The site to be bound here poses two chemical problems at once. It includes the edge of a β-strand, whose backbone groups need well-aligned hydrogen-bond partners, and a neighboring helix whose hydrophobic side chains need covering. The target is a resolvase/invertase-type recombinase catalytic domain-containing protein from Streptomycetaceae, and the binder is a 71-residue minibinder. All structures and binding effects here are evaluated by computation, not measured.

Target sequence: MTAATRPIALIYDRLTRPGPSLLIERLSDCEQYAAEADWEHKGIWIEHGPHAHSATDRPQLDALVHLVRAFSHARPVICLVSSWARLGDEASRAQLQLRVREAGGWCATVGGASDRDKGVAGHAVRHPIAGCQRLRATAPAAPPCLLEEI

Starting binder: NFDEADETLSSSSGDGKSVTLELRKLGKKNYRLDIDRKNSDGEKRKLTFNFAAADDDAAEEFMRQIFDELK

Computed backbone of the complex, before any changes:
């Protein structure tokens, strides 16, 4: 028997309005969700200012996608957001999700939604772990120090 | 690198609430913010994220904005 491959979670958000307290709460929700799913939390990337509103100029998403591409051949890699709005508005959201899938990962929300099944031009992403579903049903998250220190 | 230019903001209040932020430069226009909070109930929270800013002054302004909201 082989242990299931632990997915990597890369957390993404954007600050589009004043009042960063809601941003901080959303990020904490993402960390808790990843911990409960037993995903390895490898960092958080935030757009703010003009980048948060751009459909194309997203330097933090660029960095995140680079990491997706670097890890996806070996492990499932998930771009985790608290809701689809944190990725982009309705007009740009699908293209930003596609960037993650083209790199070999997929996007997911803390509500359990994901775009994993959409694939890339007829090449669906296949990994042995479907988001750690067995572990998510039974276990609390990874130890807090692992999530907060990585 | 940012070792010489790290910035820290801290606040403590009489109800036990505390907030500490540390800004670190990771590279050109790329920064990390570490947030260490304790609420009035004594519950501690840590959060770390990366972000982009045009220069060091812009990054410090963003850190100040977050600090003012949380303190």
């Amino acid at each position: 028997m082989t242990a299931a491959t632990r997915p990597i979670a890369l957390i993404y958000d954007r600050l589009t309005r004043p009042g960063p307290s809601l941003l901080i709460e959303r990020l904490s929700d993402c960390e808790q969700y990843a911990a409960e799913a037993d995903w390895e939390h490898k960092g958080i990337w935030i757009e703010h200012g003009p980048h948060a509103h751009s459909a194309t100029d997203r330097p933090q998403l660029d960095a995140l996608v680079h990491l997706v591409r670097a890890f996806s051949h070996a492990r499932p890699v998930i771009c985790l957001v608290s809701s689809w709005a944190r990725l982009g508005d309705e007009a740009s959201r699908a293209q930003l999700q596609l960037r993650v899938r083209e790199a070999g990962g997929w996007c997911a929300t803390v509500g359990g939604a994901s775009d994993r099944d959409k694939g890339v031009a007829g090449h669906a992403v296949r990994h042995p772990i479907a988001g750690c579903q067995r572990l998510r049903a039974t276990a609390p998250a990874a130890p807090p120090c692992l999530l907060e220190e990585i | 690198n940012f070792d010489e230019a790290d910035e820290t903001l801290s606040s403590s209040s009489g109800d036990g609430k505390s907030v500490t932020l540390e800004l670190r430069k990771l590279g050109k226009k790329n920064y990390r913010l570490d947030i260490d909070r304790k609420n009035s109930d004594g519950e501690k929270r840590k959060l770390t994220f990366n972000f982009a800013a045009a220069d060091d002054d812009a990054a410090e302004e963003f850190m100040r904005q977050i600090f003012d909201e949380l303190k």

At the outset, the binder's fourth strand pairs with target Ile44 and Ile46, while its helix lies against target Leu15, Pro20 and His48. Each round mutates the current lead, and mutations carry forward only if predicted binding improves. Residues belong to the binder unless marked as the target's.

### Round 1: the pairing strand

Leu47Tyr + Phe49Tyr + Asn50Met all fall on strand 4. Leu47 touches target Ile24 and Leu27, Phe49 touches target Ile44 and Ile46, and Asn50 hydrogen-bonds to the target's strand.

When these enter the starting design, predicted binding declines sharply, and no reliable pose emerges. Two hydroxyls in hydrophobic surroundings could be costly, and methionine cannot copy Asn50's side-chain bond to the backbone of target Ile44.

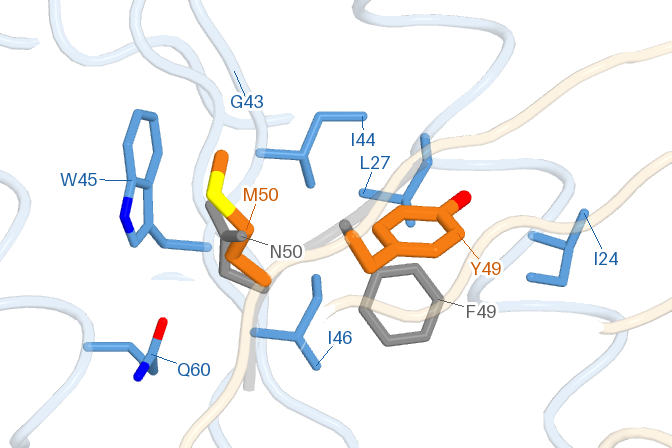
Phe49Tyr and Asn50Met are laid onto the earlier pose near target Ile44, Trp45 and Ile46, with old side chains gray, new ones orange and target residues blue. The close-ups each come from a single predicted structure, whose polar contacts are dashed; the discussion ignores those that don't recur across predictions.

### Round 2: positions 35, 50 and 70

In Ile35Arg + Asn50Phe + Leu70Trp, Ile35 of strand 3 grazes target Ile24, Asn50 rests against target Trp45, and helical Leu70 has no consistent partner.

For predicted binding, the combination is strongly detrimental. The binder cannot be placed with confidence, so the lost amide, the new charge and the added bulk all remain suspects.

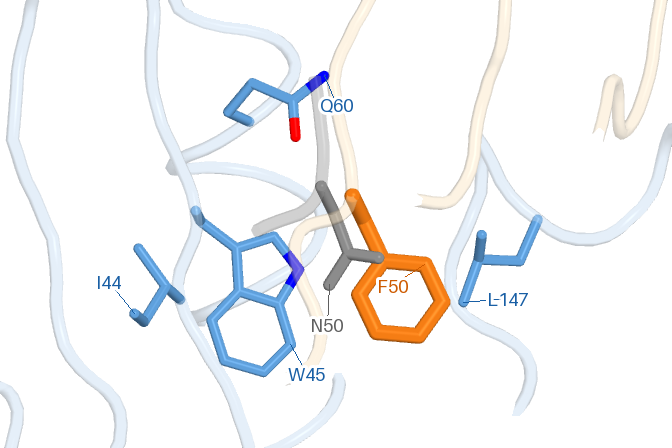
Asn50Phe is shown with target Ile44, Trp45 and Gln60.

### Round 3: Leu47 and three outlying residues

Phe2Leu + Asp41Lys + Leu47Met + Glu60Lys changes just one contact residue, Leu47, which lies on target Ile24 and Leu27.

In this variant, the modelled interaction is greatly weakened. Met47 keeps both partners and adds target Ile44 as the pose shifts, so its contacts do not explain the drop. The two charge reversals might act indirectly.

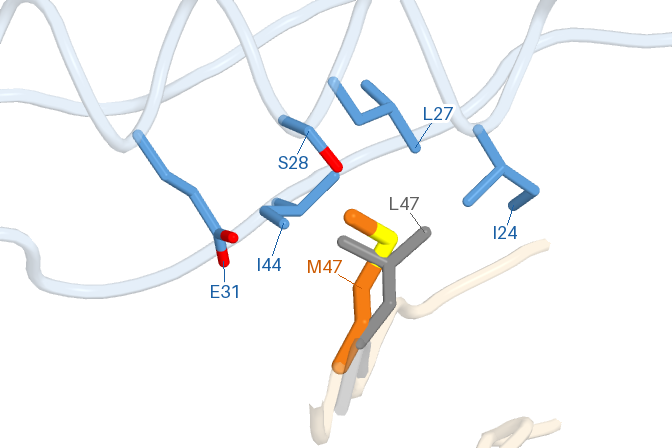
Leu47Met is shown with target Ile24, Leu27 and Ile44.

### Round 4: positions 32, 48 and 66

Next is Arg32Leu + Thr48Glu + Ile66Phe. Arg32 has no regular target contact, Thr48 brushes target Ile44, and Ile66, on the helix, touches target Pro20.

With these introduced, predicted binding improves, and the variant becomes the current lead. Phe66 spans target Leu15, Pro20, Leu23 and Ile24, and in the shifted pose Ile35 settles on target Ile24 and Leu47 reaches target Ile44. Leu32 and Glu48 gain no contacts. A ring covering more hydrophobic surface is the likeliest explanation, though it is not tested alone.

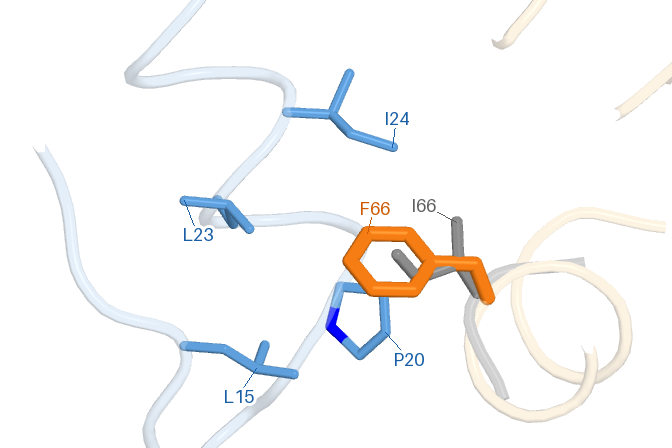
Ile66Phe is shown with target Leu15, Pro20, Leu23 and Ile24.

### Round 5: strand 4 and Glu69

The mutations are Leu47Val + Glu48Ile + Phe51Thr + Glu69Gln. Leu47 touches target Ile24, Leu27 and Ile44, Glu48 skims target Ile44, Phe51 lies on target His48, and Glu69 hydrogen-bonds to target Ser21.

The set is computed to be highly detrimental to binding. Val47 retains only target Leu27, and Gln69 loses the serine bonds. Thr51 gains hydrogen bonds to target Ile46 and His48, but these apparently cannot offset the thinner hydrophobic packing.

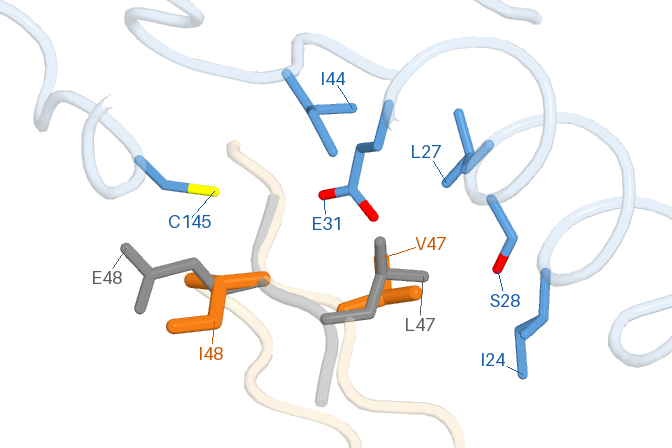
Leu47Val and Glu48Ile are shown with target Ile24, Leu27 and Ile44.

### Round 6: around target His48

In Glu48Leu + Ala52Lys + Phe62Ser, Glu48 is peripheral, Ala52 bonds through its backbone to target His48, and Phe62 covers target Leu15 and His48.

The predicted interaction is much weakened, with no dependable pose. Serine probably leaves the surface under Phe62 uncovered, and lysine may crowd the end of the strand.

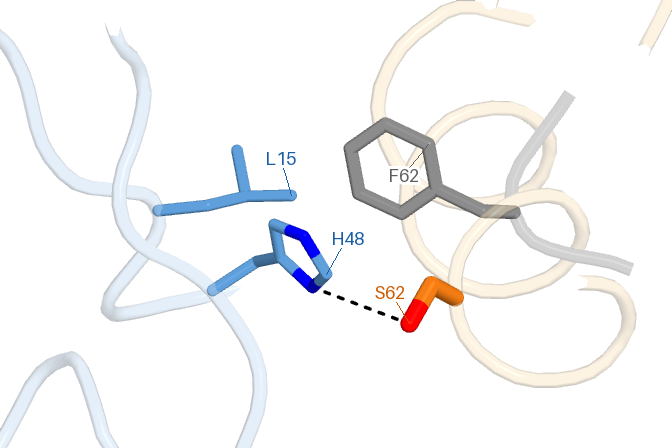
Phe62Ser is shown with target Leu15 and His48.

### Round 7: two hydroxyls and an isomer

Phe51Tyr + Phe62Tyr + Leu70Ile alters two rings that touch target His48 and a leucine that now touches target Ile24.

When these enter the current lead, predicted binding falls steeply. Tyr51 moves to target Gln60, Tyr62 leaves target Leu15 and bonds to the backbone of target Ile46, and Ile70 loses contact. Asn50's pairing with target Ile46 also goes, suggesting that the new polar groups favor a pose that compromises the strand.

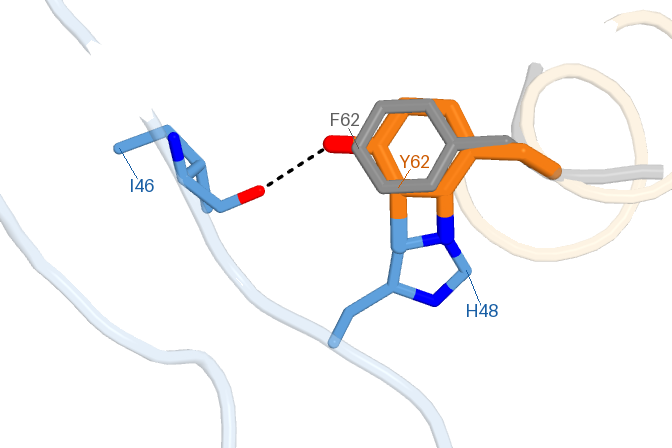
Phe62Tyr is shown with target Ile46 and His48, the old binder laid onto the new pose.

### Round 8: positions 46, 51, 52 and 69

Here we have Lys46Arg + Phe51Gln + Ala52Val + Glu69Ile. Lys46 grazes target Glu31, Phe51 and Ala52 meet target His48, and Glu69 contacts target Pro20 and Ser21.

For expected binding, this is severely detrimental. Gln51 bonds to target Ile46 and Val52 to target Gln60, while Arg46 and Ile69 touch little or nothing. The shifted pose gives up both strand contacts with target His48 and Asn50's side-chain bond, which may together account for the loss.

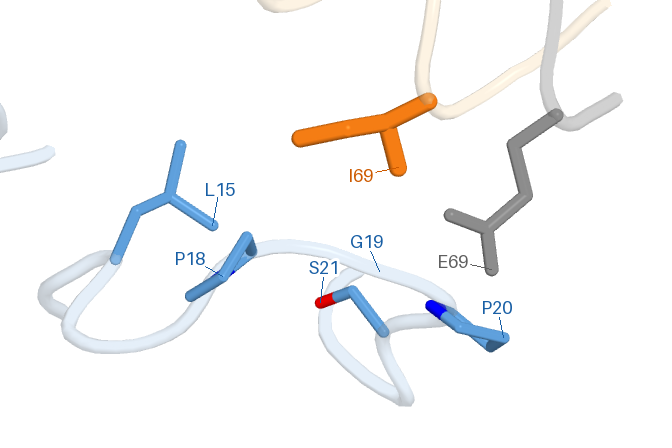
Glu69Ile is shown with target Leu15, Pro20 and Ser21.

### Round 9: facing target Ile24

Leu47Ala + Phe66Trp + Leu70Asn replaces three hydrophobic residues that all touch target Ile24.

The modelled interaction is far weaker, and no trustworthy pose is found. Alanine and asparagine remove hydrophobic surface, while tryptophan may be too large for the space Phe66 fills.

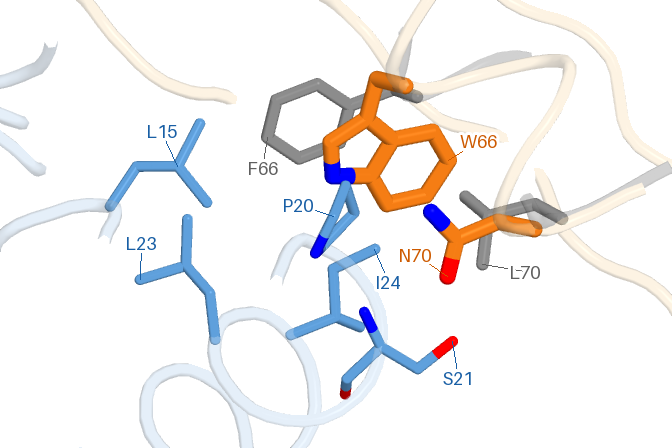
Phe66Trp and Leu70Asn are laid onto the earlier pose near target Pro20, Leu23 and Ile24.

### Round 10: strand and helix together

In Leu47Thr + Asn50Gln + Phe66Arg + Glu69Asp, Leu47 and Phe66 cover the target's helix, while Asn50 and Glu69 hydrogen-bond to target Ile44 and Ser21, respectively.

With these in place, predicted binding declines drastically and the pose is undetermined. Polar and charged groups plausibly make poor partners for the target's leucines and isoleucines.

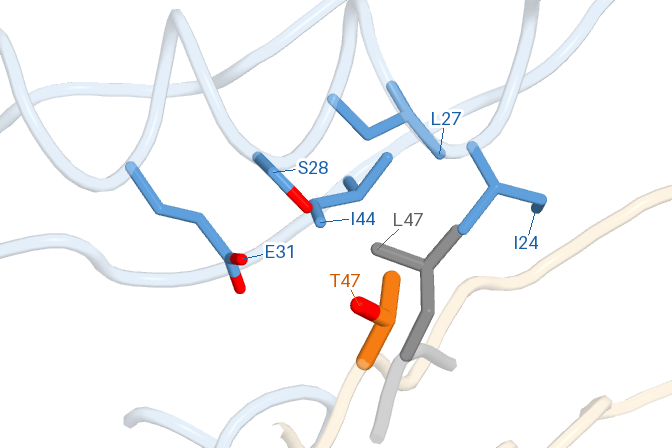
Leu47Thr is shown with target Ile24, Leu27 and Ile44.

### Round 11: two smaller, two larger

Ile35Ser + Leu47Val + Asn50Trp + Glu69Trp trims two residues on target Ile24 and enlarges the two that bond to target Ile44 and Ser21.

The combination is predicted to be very detrimental, again without a credible pose. It likely sacrifices packing and side-chain hydrogen bonds together.

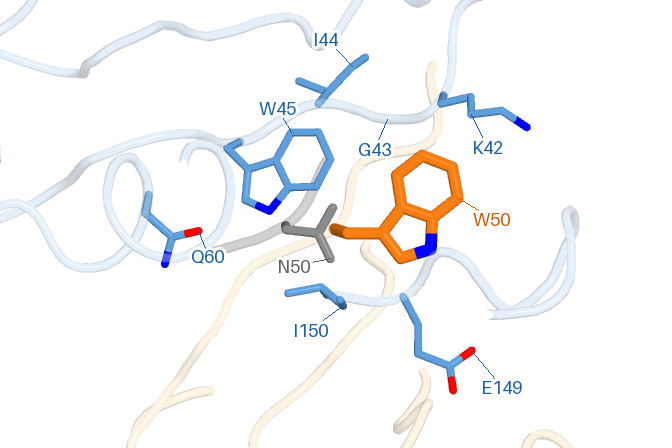
Asn50Trp is shown with target Ile44, Trp45 and Gln60.

### Round 12: mid-strand and Gln65

The mutations are Phe49Ala + Asn50Ser + Phe51Leu + Gln65Tyr. The first three line target Ile44, Trp45, Ile46 and His48, while Gln65 brushes target Leu15 and Pro20.

In this variant, the computed interaction is greatly weakened. Ala49 and Ser50 both lose target Ile46, and Leu51 merely grazes target Gln60. Tyr65 gains target Leu15 and His48, but helix packing seems unable to compensate for a loosened strand.

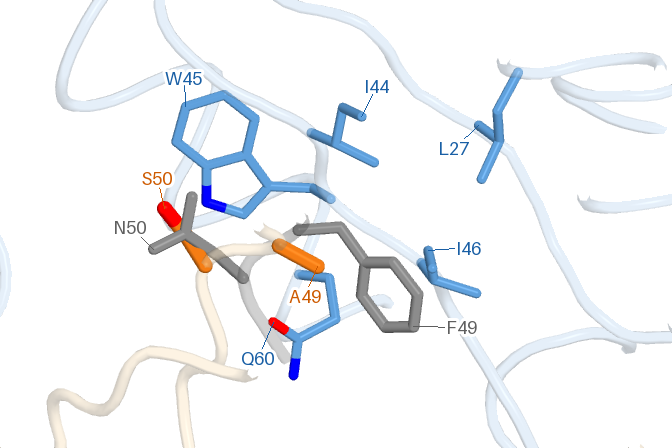
Asn50Ser and Phe49Ala are shown with target Ile44, Trp45 and Ile46.

### Round 13: positions 28, 44, 52 and 69

In Lys28Pro + Lys44Glu + Ala52Ser + Glu69Thr, neither lysine holds a target contact. Ala52 has one backbone bond to target His48, and Glu69 bonds to target Ser21.

When these are introduced, predicted binding improves, giving a new current lead. Ser52 pairs backbone to backbone with target Ile46 and His48, bonds through its hydroxyl to target Glu47 and His48, and touches target His51 and Pro59. Pro28 and Glu44 make no contacts, and Thr69 hardly any.

The pose shifts, bringing Lys29 to target His51, Asn30 to target Gln60, and Ile35 from target Ile24 to Leu146. A small hydroxyl extending the strand's hydrogen bonding is an attractive explanation, but the four mutations share the credit. The bonds to target Ser21 appear dispensable.

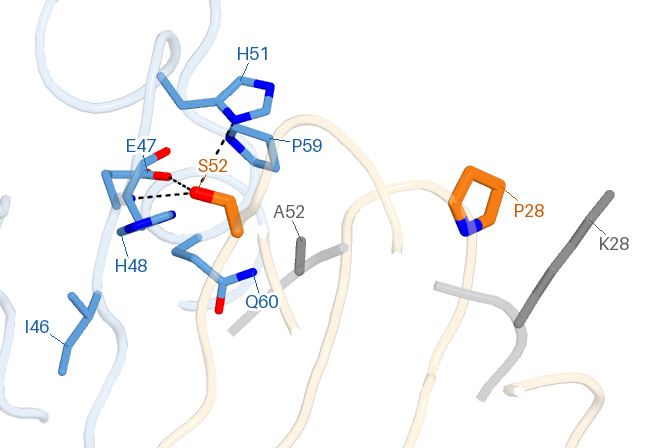
Ala52Ser and Lys28Pro are shown with target Ile46, Glu47, His48 and His51.

### Round 14: positions 50, 52 and 65

Asn50Phe + Ser52His + Gln65Glu replaces two residues bonded to the target's strand and one that skims target Pro20.

For modelled binding, this is strongly detrimental. Phe50 keeps the backbone pairing but lacks the side-chain bond, and His52 loses target Ile46 and Glu47. Glu65 bonds to target Gly19, yet the new contacts of Lys29, Asn30 and Ile35 vanish. The small polar side chains probably help set the pose.

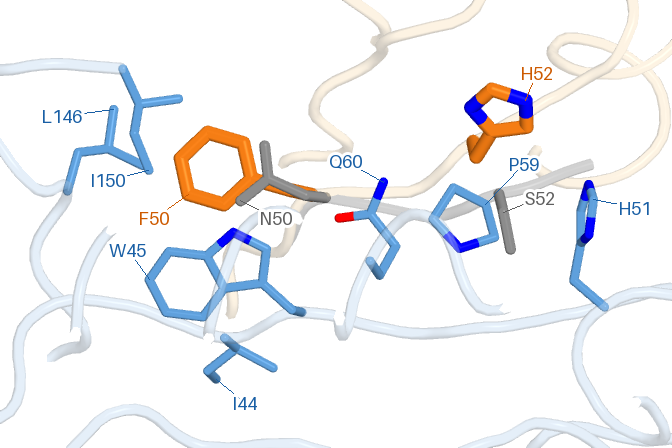
Ser52His and Asn50Phe are shown with target Ile44, Trp45, Pro59 and Gln60.

### Round 15: along the helix

In Ala58Ser + Phe62Leu + Gln65Glu, Ala58 grazes target His48, Phe62 covers target Leu15 and His48, and Gln65 grazes target Pro20.

The predicted interaction is essentially preserved, and the current lead stays. Leu62 keeps both partners, Ser58 remains marginal, and Glu65 rests on target Pro20, though Ile35 and Arg37 lose target Leu146. Position 62 seems to need hydrophobic bulk more than aromaticity.

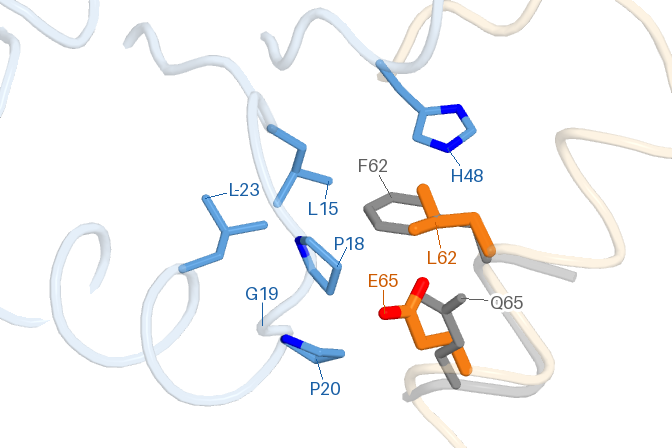
Phe62Leu and Gln65Glu are shown with target Leu15, Pro20 and His48.

### Round 16: positions 29, 37 and 62

Next is Lys29Ser + Arg37Tyr + Phe62Tyr. Lys29, in a loop, touches target His51, and Arg37 bonds to the backbone of target Leu146 and salt-bridges target Glu149. Phe62 lies on target Leu15 and His48.

With these added, predicted binding drops sharply and the binder docks differently. Ser29 loses contact, Tyr37 moves to target Ile24, and Tyr62 only brushes target Ile44 and Gln60. The missing salt bridge may matter, and as in round 7, a hydroxyl at 62 seems ill-suited to target Leu15.

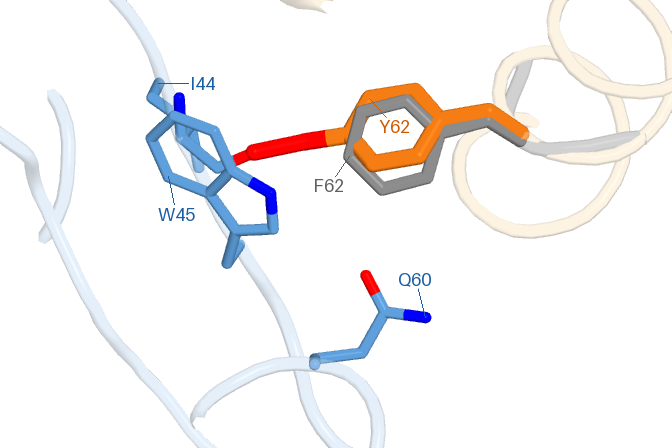
Phe62Tyr is shown with target Ile44, Trp45 and Gln60, the old binder laid onto the new pose.

### Round 17: three hydrophobic positions

In Ile35Leu + Leu47Phe + Phe62Glu, Ile35 and Leu47 share target Leu146, Leu47 also touches target Leu27, and Phe62 covers target Leu15 and His48.

The set is expected to be highly detrimental to binding. In a different pose, Leu35 has no partner, Phe47 lies on target Ile24, Leu27 and Glu31, and Glu62 keeps only target His48. Putting a carboxylate on a hydrophobic spot and losing target Leu146 are both plausible causes.

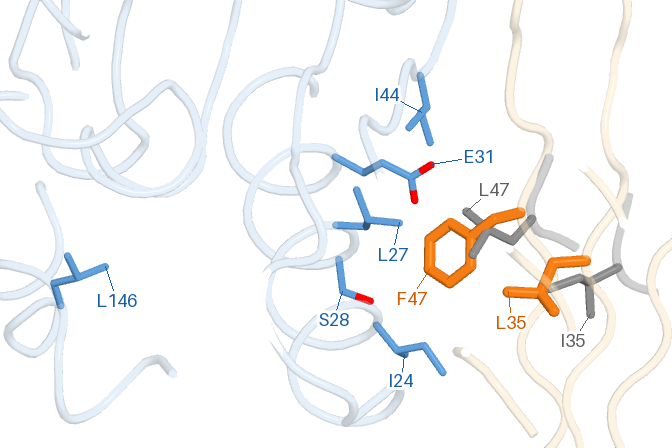
Leu47Phe and Ile35Leu are shown with target Ile24, Leu27, Glu31 and Leu146.

### Round 18: relocating aromatic rings

The mutations are Lys46Phe + Phe49Ala + Phe51His + Gln65Phe. Lys46 and Gln65 only graze target Leu146 and Pro20, respectively, whereas Phe49 and Phe51 both sit on target Ile46.

The modelled interaction is weakened. Ala49 keeps only target Ile44, His51 turns to target Gln60, and Phe46 is marginal. Phe65 gains target Leu15 and His48, but as in round 12, this probably cannot make up for uncovering target Ile46.

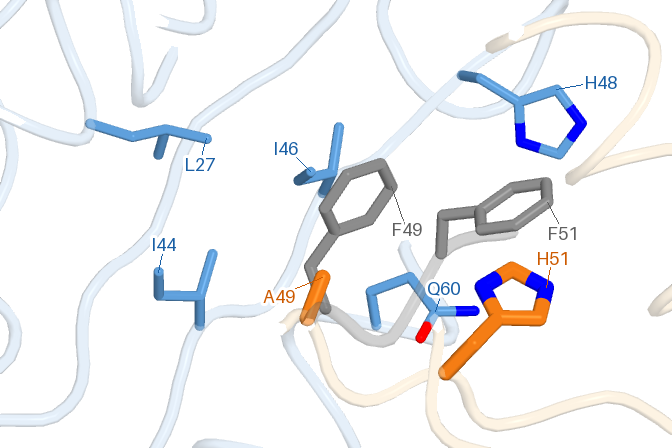
Phe49Ala and Phe51His are shown with target Ile44, Ile46 and Gln60.

### Round 19: positions 47, 50 and 51

In Leu47Asp + Asn50Phe + Phe51Leu, Leu47 touches target Leu27 and Leu146, Asn50 bonds to the target's strand, and Phe51 touches target Ile46.

When these enter the current lead, predicted binding declines steeply. Leu51 keeps its partner and Phe50 its backbone pairing, but the amide's bond is gone. Asp47 trades hydrophobic packing for a place near target Glu31, where repulsion is likely.

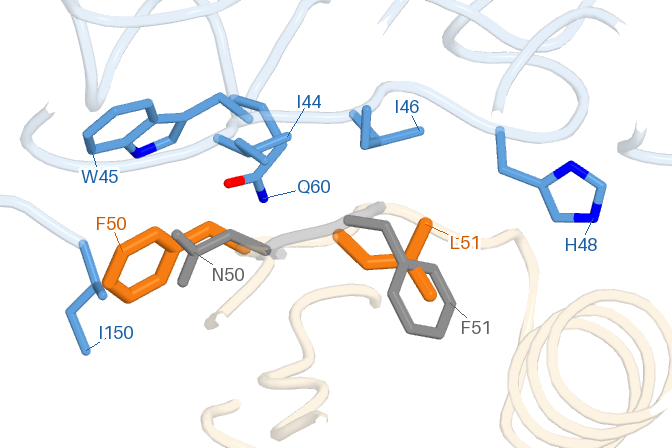
Asn50Phe and Phe51Leu are shown with target Ile44, Trp45 and Ile46.

### What the predictions favor

The best design is the round 13 variant, carrying Arg32Leu + Thr48Glu + Ile66Phe and Lys28Pro + Lys44Glu + Ala52Ser + Glu69Thr. Its interface is confidently modelled, and it is predicted to bind far better than the start.

Final binder: NFDEADETLSSSSGDGKSVTLELRKLGPKNYLLDIDRKNSDGEERKLEFNFSAADDDAAEEFMRQFFDTLK

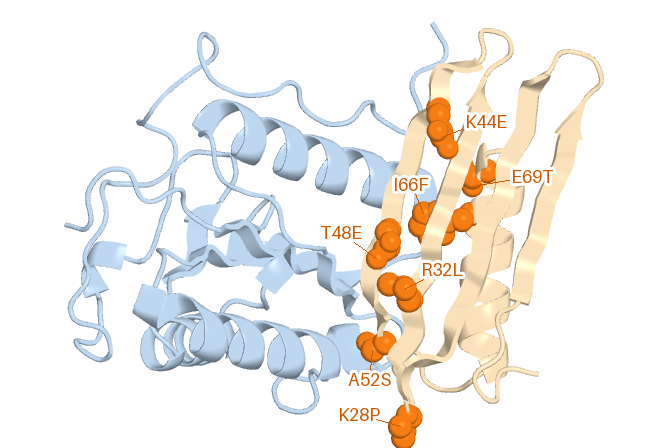
The final complex is shown with the target pale blue, the binder pale orange, and side chains that differ from the start as orange spheres.

The predictions favor a strand paired along target Ile44 to His48, with small polar side chains, Asn50 and Ser52, adding their own hydrogen bonds. Around it they favor hydrophobic cover: Phe49 and Phe51 on target Ile46, Leu47 on target Leu27 and Leu146, phenylalanine or leucine at 62 on target Leu15, and Phe66 on target Pro20, Leu23 and Ile24. At the target's C-terminal loop, Ile35 and Leu70 touch Leu146, while Arg37 and Arg45 salt-bridge target Glu149 and Glu148, respectively, although Arg45 is never varied.

They disfavor replacing Leu47 or Asn50, shrinking Phe49, enlarging Ser52, and putting polar or charged groups at 51, 62 or 66. Since every round combines mutations, these are trends rather than isolated effects.